Biochemist: The target is Protein yippee-like, from Brassiceae: MGRVFVIELEGPAYTCIECHTHIGVPSDIISKEIEEVFDIHDNDIIYDFSRLFNTFPAENTFYSALQNIFCVGCANIIGIHNISQVDEGGPTTYWAMRKILHGPEGSDDEV

The starting nanobody, numbered sequentially along its chain, is: EVQLVESGGGVVQPGGSLRLSCVASRIDHILKIVAWYRQTPGNQRDWLATIFDDDSTNYADSVKGRFTVSRDNAKNTVYLQMNSLRPEDTALYYCRDQLGDYWGQGTLVTVSS

This is the structural model for those sequences.
Amino acid sequence: MGRVFVIELEGPAYTCIECHTHIGVPSDIISKEIEEVFDIHDNDIIYDFSRLFNTFPAENTFYSALQNIFCVGCANIIGIHNISQVDEGGPTTYWAMRKILHGPEGSDDEV
Amino acid sequence: EVQLVESGGGVVQPGGSLRLSCVASRIDHILKIVAWYRQTPGNQRDWLATIFDDDSTNYADSVKGRFTVSRDNAKNTVYLQMNSLRPEDTALYYCRDQLGDYWGQGTLVTVSS
């Protein structure tokens, strides 16, 4: 499944570096300092978001609790959806690779 | 191991057309979501177009209206039809299996008079 409704986010947004689909907003960032996520994307800079938009997940999980997620616009890999706490009623989070995001216009991450 | 194989590149004049093909190296590997990219020396690969498993498509602005991606499921082949070619389209063209992150070695397209 590659296509659903594309959501336009309000205000400055992180966008897919390839197709410019809106992916997330700065206010949803939990952390910008997850640089060494072993077993996932070694040596990549990873941002932890409370939510992302316009992504679709892989059908299978790995390590029991992680799903690759892809951009709905071009299907490029965006990162990982972490569902490890969902069975206990906990939040899920999203680990997005900084290198595949174009930062919001006018921000420190604009490049 | 799965690899993709591109073909159909060559030399054409500005305004000309080419059709590129993309297949998998293994017969049992079904292409589902495939994207086309291109790369010039010293630059990162640029995304051009994706065809999804429901045959819907999306294109980069730089090629919209000139390039068309299509699929023939009976042949397990994805195509890139390139029309109205310009010298700036000169590049090495790759197809990529987006779900498995498999690439081909590329096929060279040169647009020159």

Structural biologist: Every structure and effect on binding here is a computer prediction, not a measurement.

Biochemist: Is the candidate with F52→K and S56→T predicted to bind worse than the starting design?

Structural biologist: Yes, far worse in the prediction, with no reliable placement. The binder's F52, in CDR2, lies against the target's R3, V72, C74 and A75, while its S56 only grazes R3. Lysine probably suits that largely nonpolar patch poorly. The start remains the working design.

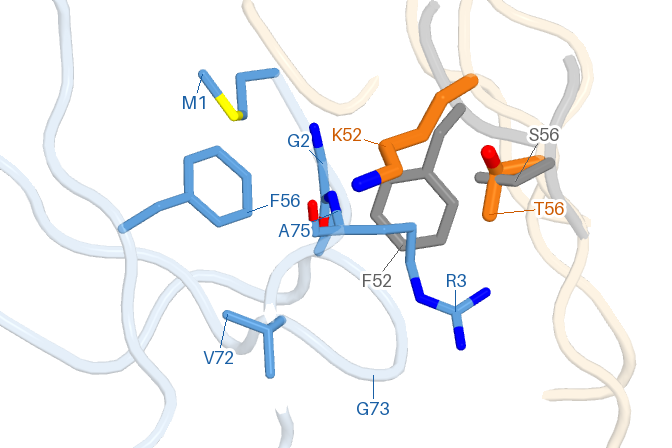
F52→K and S56→T overlaid on the earlier pose near target R3, V72 and A75, with old side chains gray, new ones orange and target residues blue. Each close-up shows one of several predicted models, with close polar atoms joined by dashes; a bond that most other predictions lack is treated as absent in the text.

Biochemist: Are F52→R and D53→T a predicted improvement or a liability?

Structural biologist: A large liability, and the pose is uncertain. The binder's D53 has no lasting contact to lose, so I suspect the positive charge replacing its F52 ring, close to the target's R3.

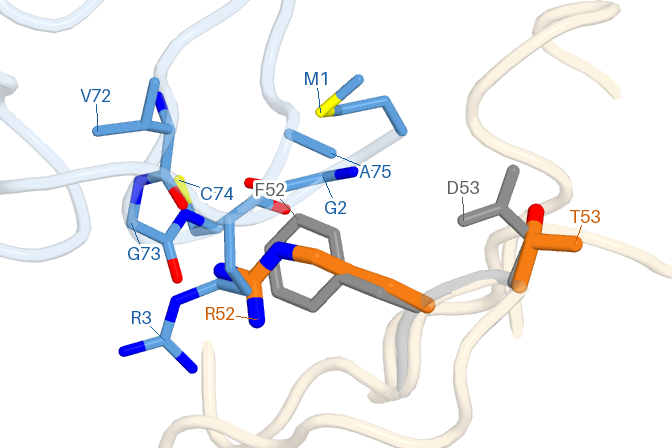
F52→R and D53→T overlaid on the earlier pose near target R3, V72 and C74.

Biochemist: Would one anticipate weaker predicted binding with F52→W and R96→K?

Structural biologist: Yes, it is predicted to be much weaker, with no trustworthy complex. Tryptophan stays aromatic but may be too bulky, and lysine may not reproduce the hydrogen bond from R96, in CDR3, to the target's N76. Either could be responsible.

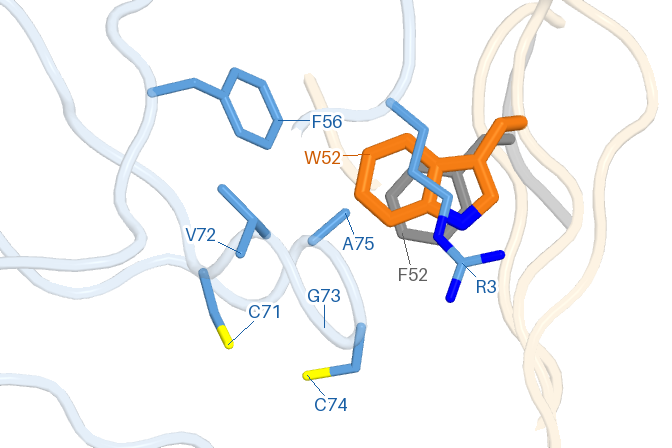
F52→W near target R3, V72, C74 and A75.

Biochemist: Do S56→N and L99→Y tighten or loosen the modelled complex?

Structural biologist: They loosen it greatly, leaving its arrangement unresolved. The binder's L99, in CDR3, rests against the target's F70, where a larger, more polar ring may not fit, though the asparagine could contribute too.

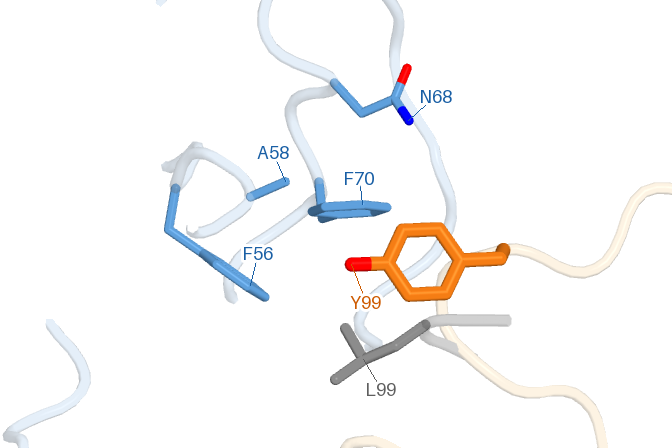
L99→Y near target F56, N68 and F70.

Biochemist: If the binder carried S56→T and Q98→S, would predicted binding get stronger?

Structural biologist: Yes, and this becomes the working design. The shorter serine in CDR3 gives up a hydrogen bond to the backbone of the target's C74 but still meets A75. The binder's T56 makes no lasting contact, while its L99 now also reaches the target's F56. That added nonpolar contact may help, but neither edit can be credited alone.

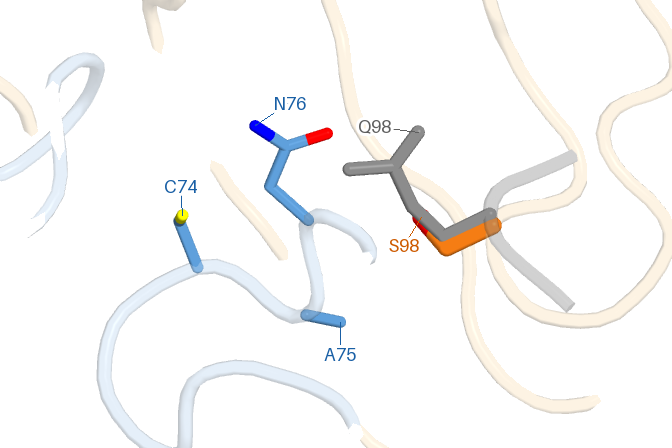
Q98→S near target C74, A75 and N76.

Biochemist: Is T50→G with L99→I expected to bind worse than the working design?

Structural biologist: Yes, it is predicted to be worse. Glycine in CDR2 removes T50's packing and hydrogen bond with the target's C74, and the binder shifts. Its I99 keeps the target's F56, leaves F70 and pairs backbones with E59. Framework residues Y37 and W47 gain hydrogen bonds to the target's N76 and C74 backbone, respectively. However, the binder's R96, S98 and W47 lose the target's N76, A75 and C19, in that order, apparently a poor trade.

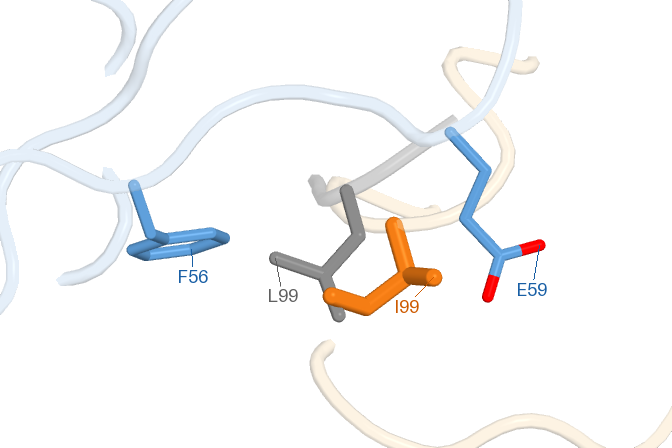
L99→I near target F56 and E59, with the old binder overlaid on the new pose.

Biochemist: Are N58→S and S98→A expected to help or hurt?

Structural biologist: To hurt badly, with no dependable pose. The binder's N58, in CDR2, hydrogen-bonds to the backbone of the target's G73, which serine may be too short to reach. Alanine also removes a hydroxyl beside the target's A75.

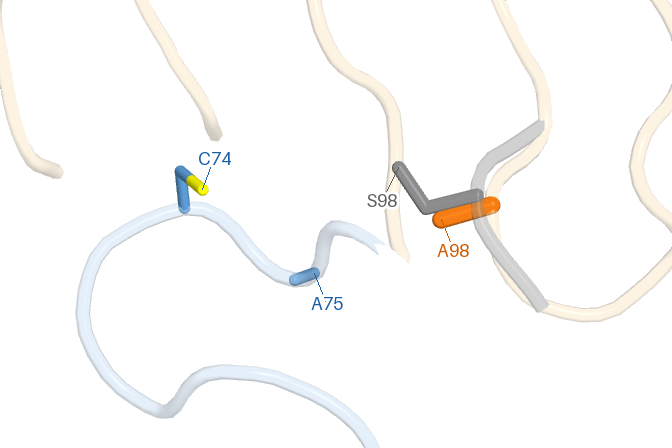
S98→A overlaid on the earlier pose near target C74 and A75.

Biochemist: Would R96→Y with S98→D be expected to bind less well?

Structural biologist: Yes, far less well in the prediction, and the placement is doubtful. Tyrosine replaces the arginine that bonds to the target's N76, and aspartate brings a negative charge beside its nonpolar A75. Both are plausible costs.

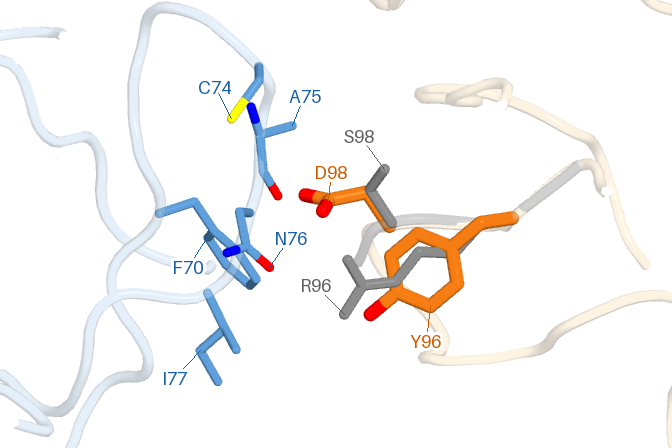
S98→D and R96→Y overlaid on the earlier pose near target F70, A75 and N76.

Biochemist: In the model, do D53→F and S98→A tighten or loosen the complex?

Structural biologist: They loosen it sharply, and no clear pose emerges. The binder's D53 has no regular partner, and its S98 simply leans on the target's A75, so the contacts explain little. Alanine at 98 recurs, but never alone.

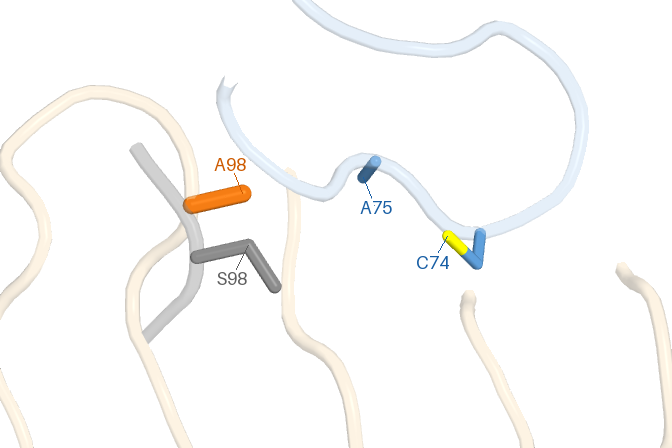
S98→A near target C74 and A75.

Biochemist: With A35→F and L99→M, would predicted binding get stronger?

Structural biologist: No, it is predicted to weaken greatly, without a credible pose. The binder's A35, in CDR1, just brushes the target's C74, so a ring might crowd that spot. Flexible methionine may also fit the target's F56 and F70 less snugly than leucine.

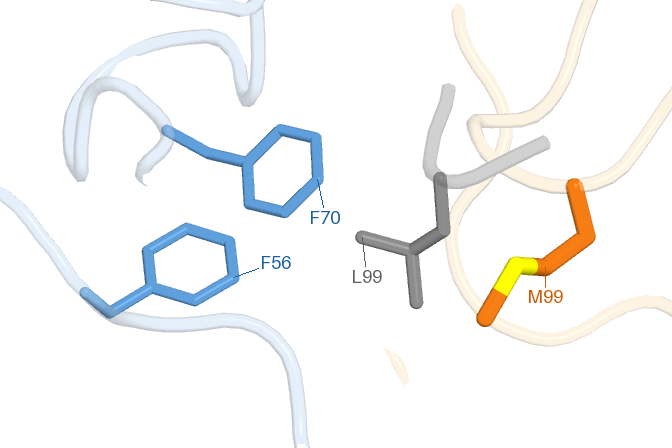
L99→M overlaid on the earlier pose near target F56 and F70.

Biochemist: Is the candidate with T50→L and D54→Q expected to bind worse?

Structural biologist: Yes, far worse by prediction, with the geometry unsettled. Leucine adds bulk against the target's C74 and cannot make threonine's hydrogen bond. The binder's D54 has no persistent contact, making position 50 the likelier cause.

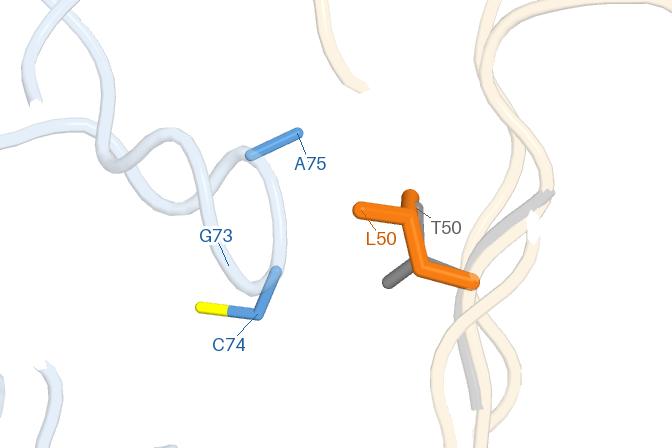
T50→L overlaid on the earlier pose near target G73, C74 and A75.

Biochemist: Are T50→G and S98→Q a predicted improvement or a liability?

Structural biologist: A large improvement, and this becomes the working design. Glycine again gives up the bond to the target's C74, and the binder shifts. Its restored Q98 now lies against the target's F56 and F70 and hydrogen-bonds to the A75 backbone. The binder's Y37 bonds to the target's N76 and I77 backbone, and its I33, in CDR1, reaches M1. The binder's W47, R96 and L99 lose the target's C19, N76 and F70, respectively.

Glycine may permit a seating that long glutamine can exploit. That would fit its earlier, poorer result alongside S98 and I99.

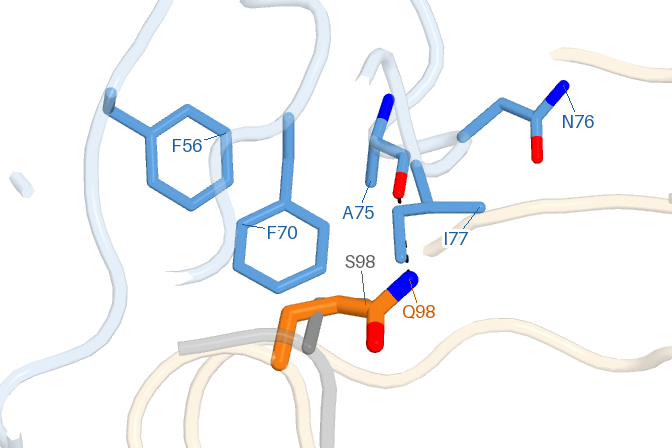
S98→Q near target F56, F70 and A75, with the old binder overlaid on the new pose.

Biochemist: Would one anticipate weaker predicted binding from G50→D and L99→V?

Structural biologist: Yes, much weaker in the prediction, with no convincing pose. Aspartate probably forces charge into the tight space by the target's C74. The binder's L99 now touches the target's F56 and E59 and pairs backbones with E59, a fit that shorter valine may disturb.

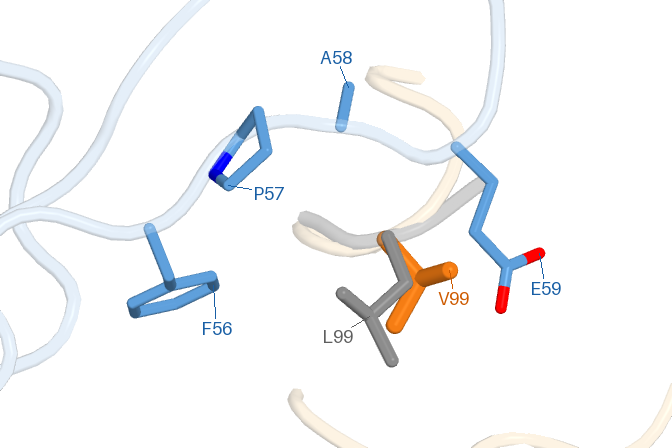
L99→V overlaid on the earlier pose near target F56 and E59.

Biochemist: Do G50→T and G100→F tighten or loosen the modelled complex?

Structural biologist: They loosen it greatly. Threonine regains its bond to the target's C74 backbone, and the binder shifts back toward its starting contacts. Its Y37 loses the target's N76 and I77, and its I33 loses M1. In CDR3, G100 skims the target's N60, but F100 finds no lasting partner.

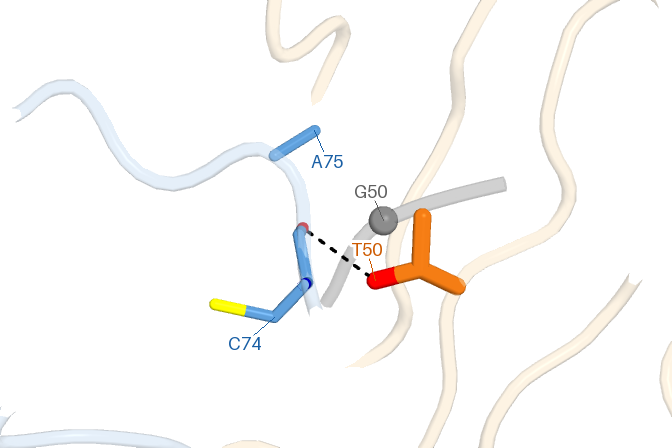
G50→T near target C74 and A75.

Biochemist: If the binder carried N58→G and G100→Q, would predicted binding strengthen?

Structural biologist: No, it is expected to weaken a great deal. The binder's Q100 gains hydrogen bonds to the target's E59 and N60, but removing its N58 side chain sacrifices the G73 bond and C74 packing. The binder's Y37 and W47 also lose their bonds to the target's backbone, and its Q98 leaves the target's F56. N58 may anchor the wider interface.

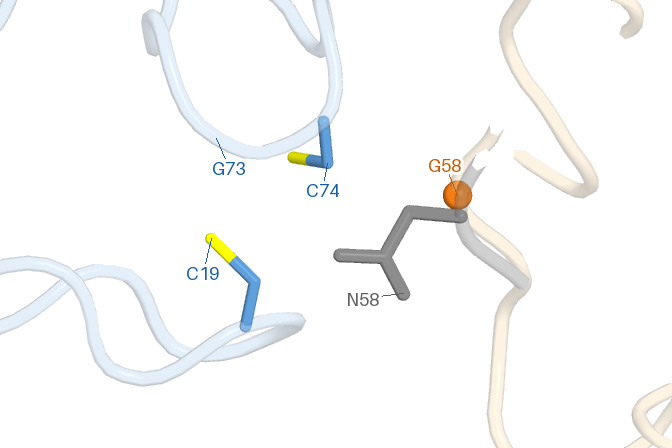
N58→G near target C19, G73 and C74.

Biochemist: Is K32→E with G50→T predicted to bind worse than the working design?

Structural biologist: Yes, the prediction is far worse. Position 32, in CDR1, has no regular contact before or after. Threonine again bonds to the target's C74, and the same shift strips those Y37 and I33 contacts from the binder. Seeing this with different companion edits points to threonine: its own hydrogen bond seems to cost a better overall fit.

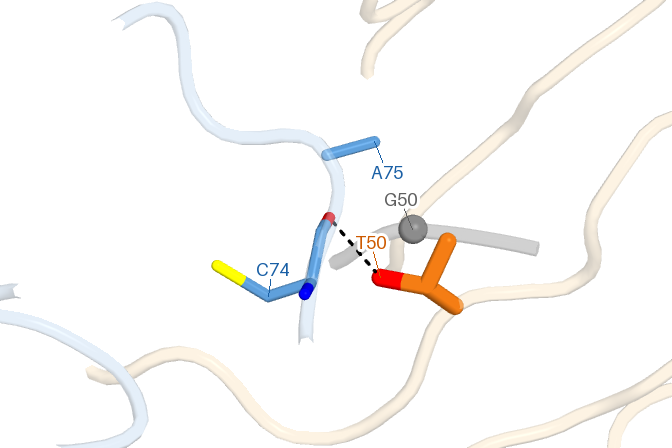
G50→T near target C74 and A75.

Biochemist: Are I33→P and G50→K expected to help or hurt?

Structural biologist: To hurt severely, leaving the pose in doubt. Proline could distort CDR1 where I33 meets the target's M1 and F56, while lysine adds length and charge beside the target's C74.

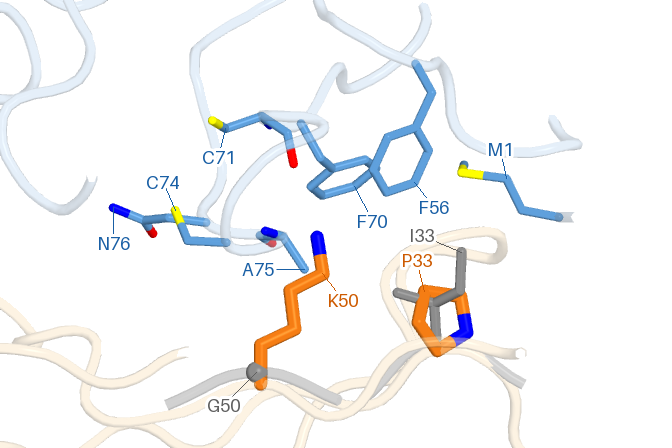
I33→P and G50→K overlaid on the earlier pose near target M1, F56 and C74.

Biochemist: Would G50→Y with F52→M be expected to bind less well?

Structural biologist: Yes, far less well as modelled. The binder adopts a different pose, with its Y50 covering the target's V72 through A75 and bonding to the V72 backbone. Its F52 previously covered that stretch plus the target's F56, whereas M52 keeps only F56. Tyrosine seems to take over the patch at the expense of the favored orientation.

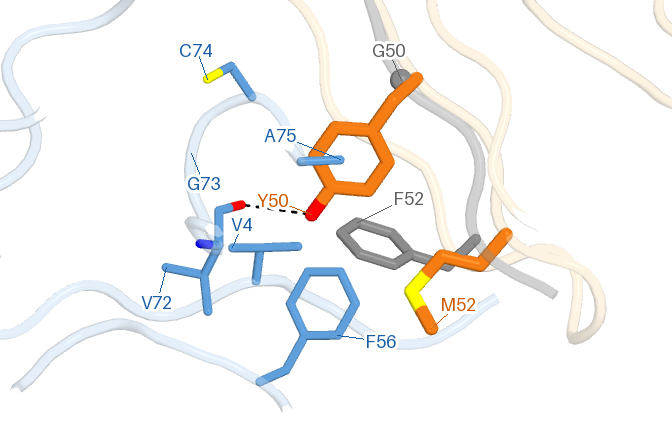
F52→M and G50→Y near target F56, V72 and C74, with the old binder overlaid on the new pose.

Biochemist: In the model, do L99→G and G100→S tighten or loosen the complex?

Structural biologist: They loosen it greatly. The binder's position 99 loses the target's F56 and E59 and only skims N60, while S100 brushes the target's N68. The target's E59 gains a salt bridge with the binder's K32 and a backbone bond with its Q98. However, the binder's I33 and D53 lose the target's M1, and framework Q44 loses its bond to the target's K99. New polar contacts apparently cannot make up for these losses.

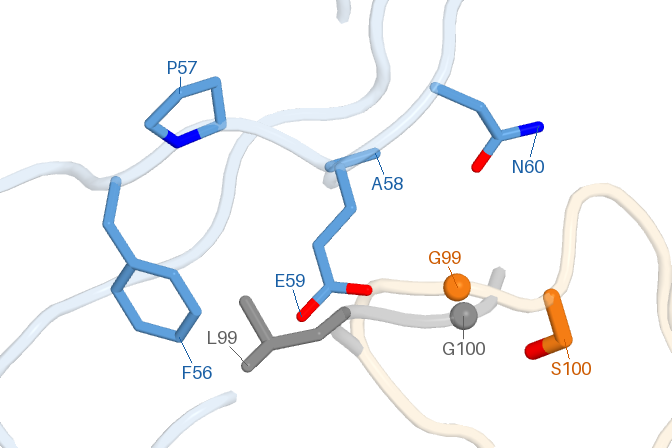
L99→G and G100→S near target F56, E59 and N60.

Biochemist: Which design comes out best, and what does this target want?

Structural biologist: The working design, differing from the start by T50→G and S56→T, has a confidently modelled interface and far better predicted binding: EVQLVESGGGVVQPGGSLRLSCVASRIDHILKIVAWYRQTPGNQRDWLAGIFDDDTTNYADSVKGRFTVSRDNAKNTVYLQMNSLRPEDTALYYCRDQLGDYWGQGTLVTVSS

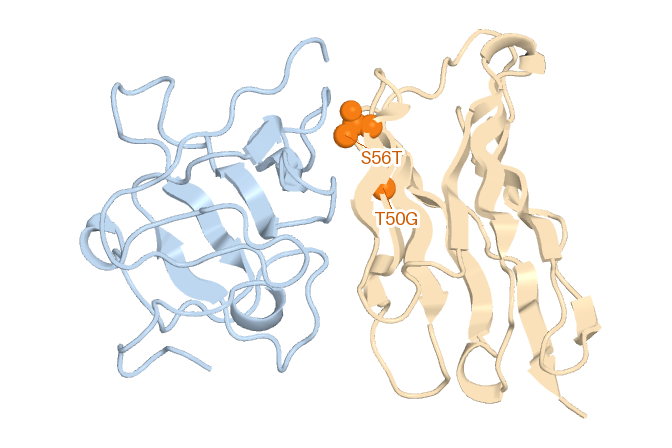
The whole final complex, with the target pale blue, the binder pale orange and side chains that differ from the start as orange spheres.

Structural biologist: The predictions favor nonpolar cover for the target's F56, F70 and V72 through A75. The binder supplies it with phenylalanine at 52, aliphatic side chains at 33 and 99, and the stems of Q98 and R96. They also favor neutral hydrogen-bonding side chains along the target's G73 to I77 backbone, from N58, W47, Q98 and Y37. The binder's Q44, D53 and D101 add polar contacts elsewhere.

At binder position 50 they favor glycine, in the company of Q98 and L99. They argue against bulk or charge there, positive charge at 52, and shortening N58 or L99, although edits came in pairs, so individual blame is inferred. An extra hydrogen bond is not favored when it disturbs the way the whole binder sits.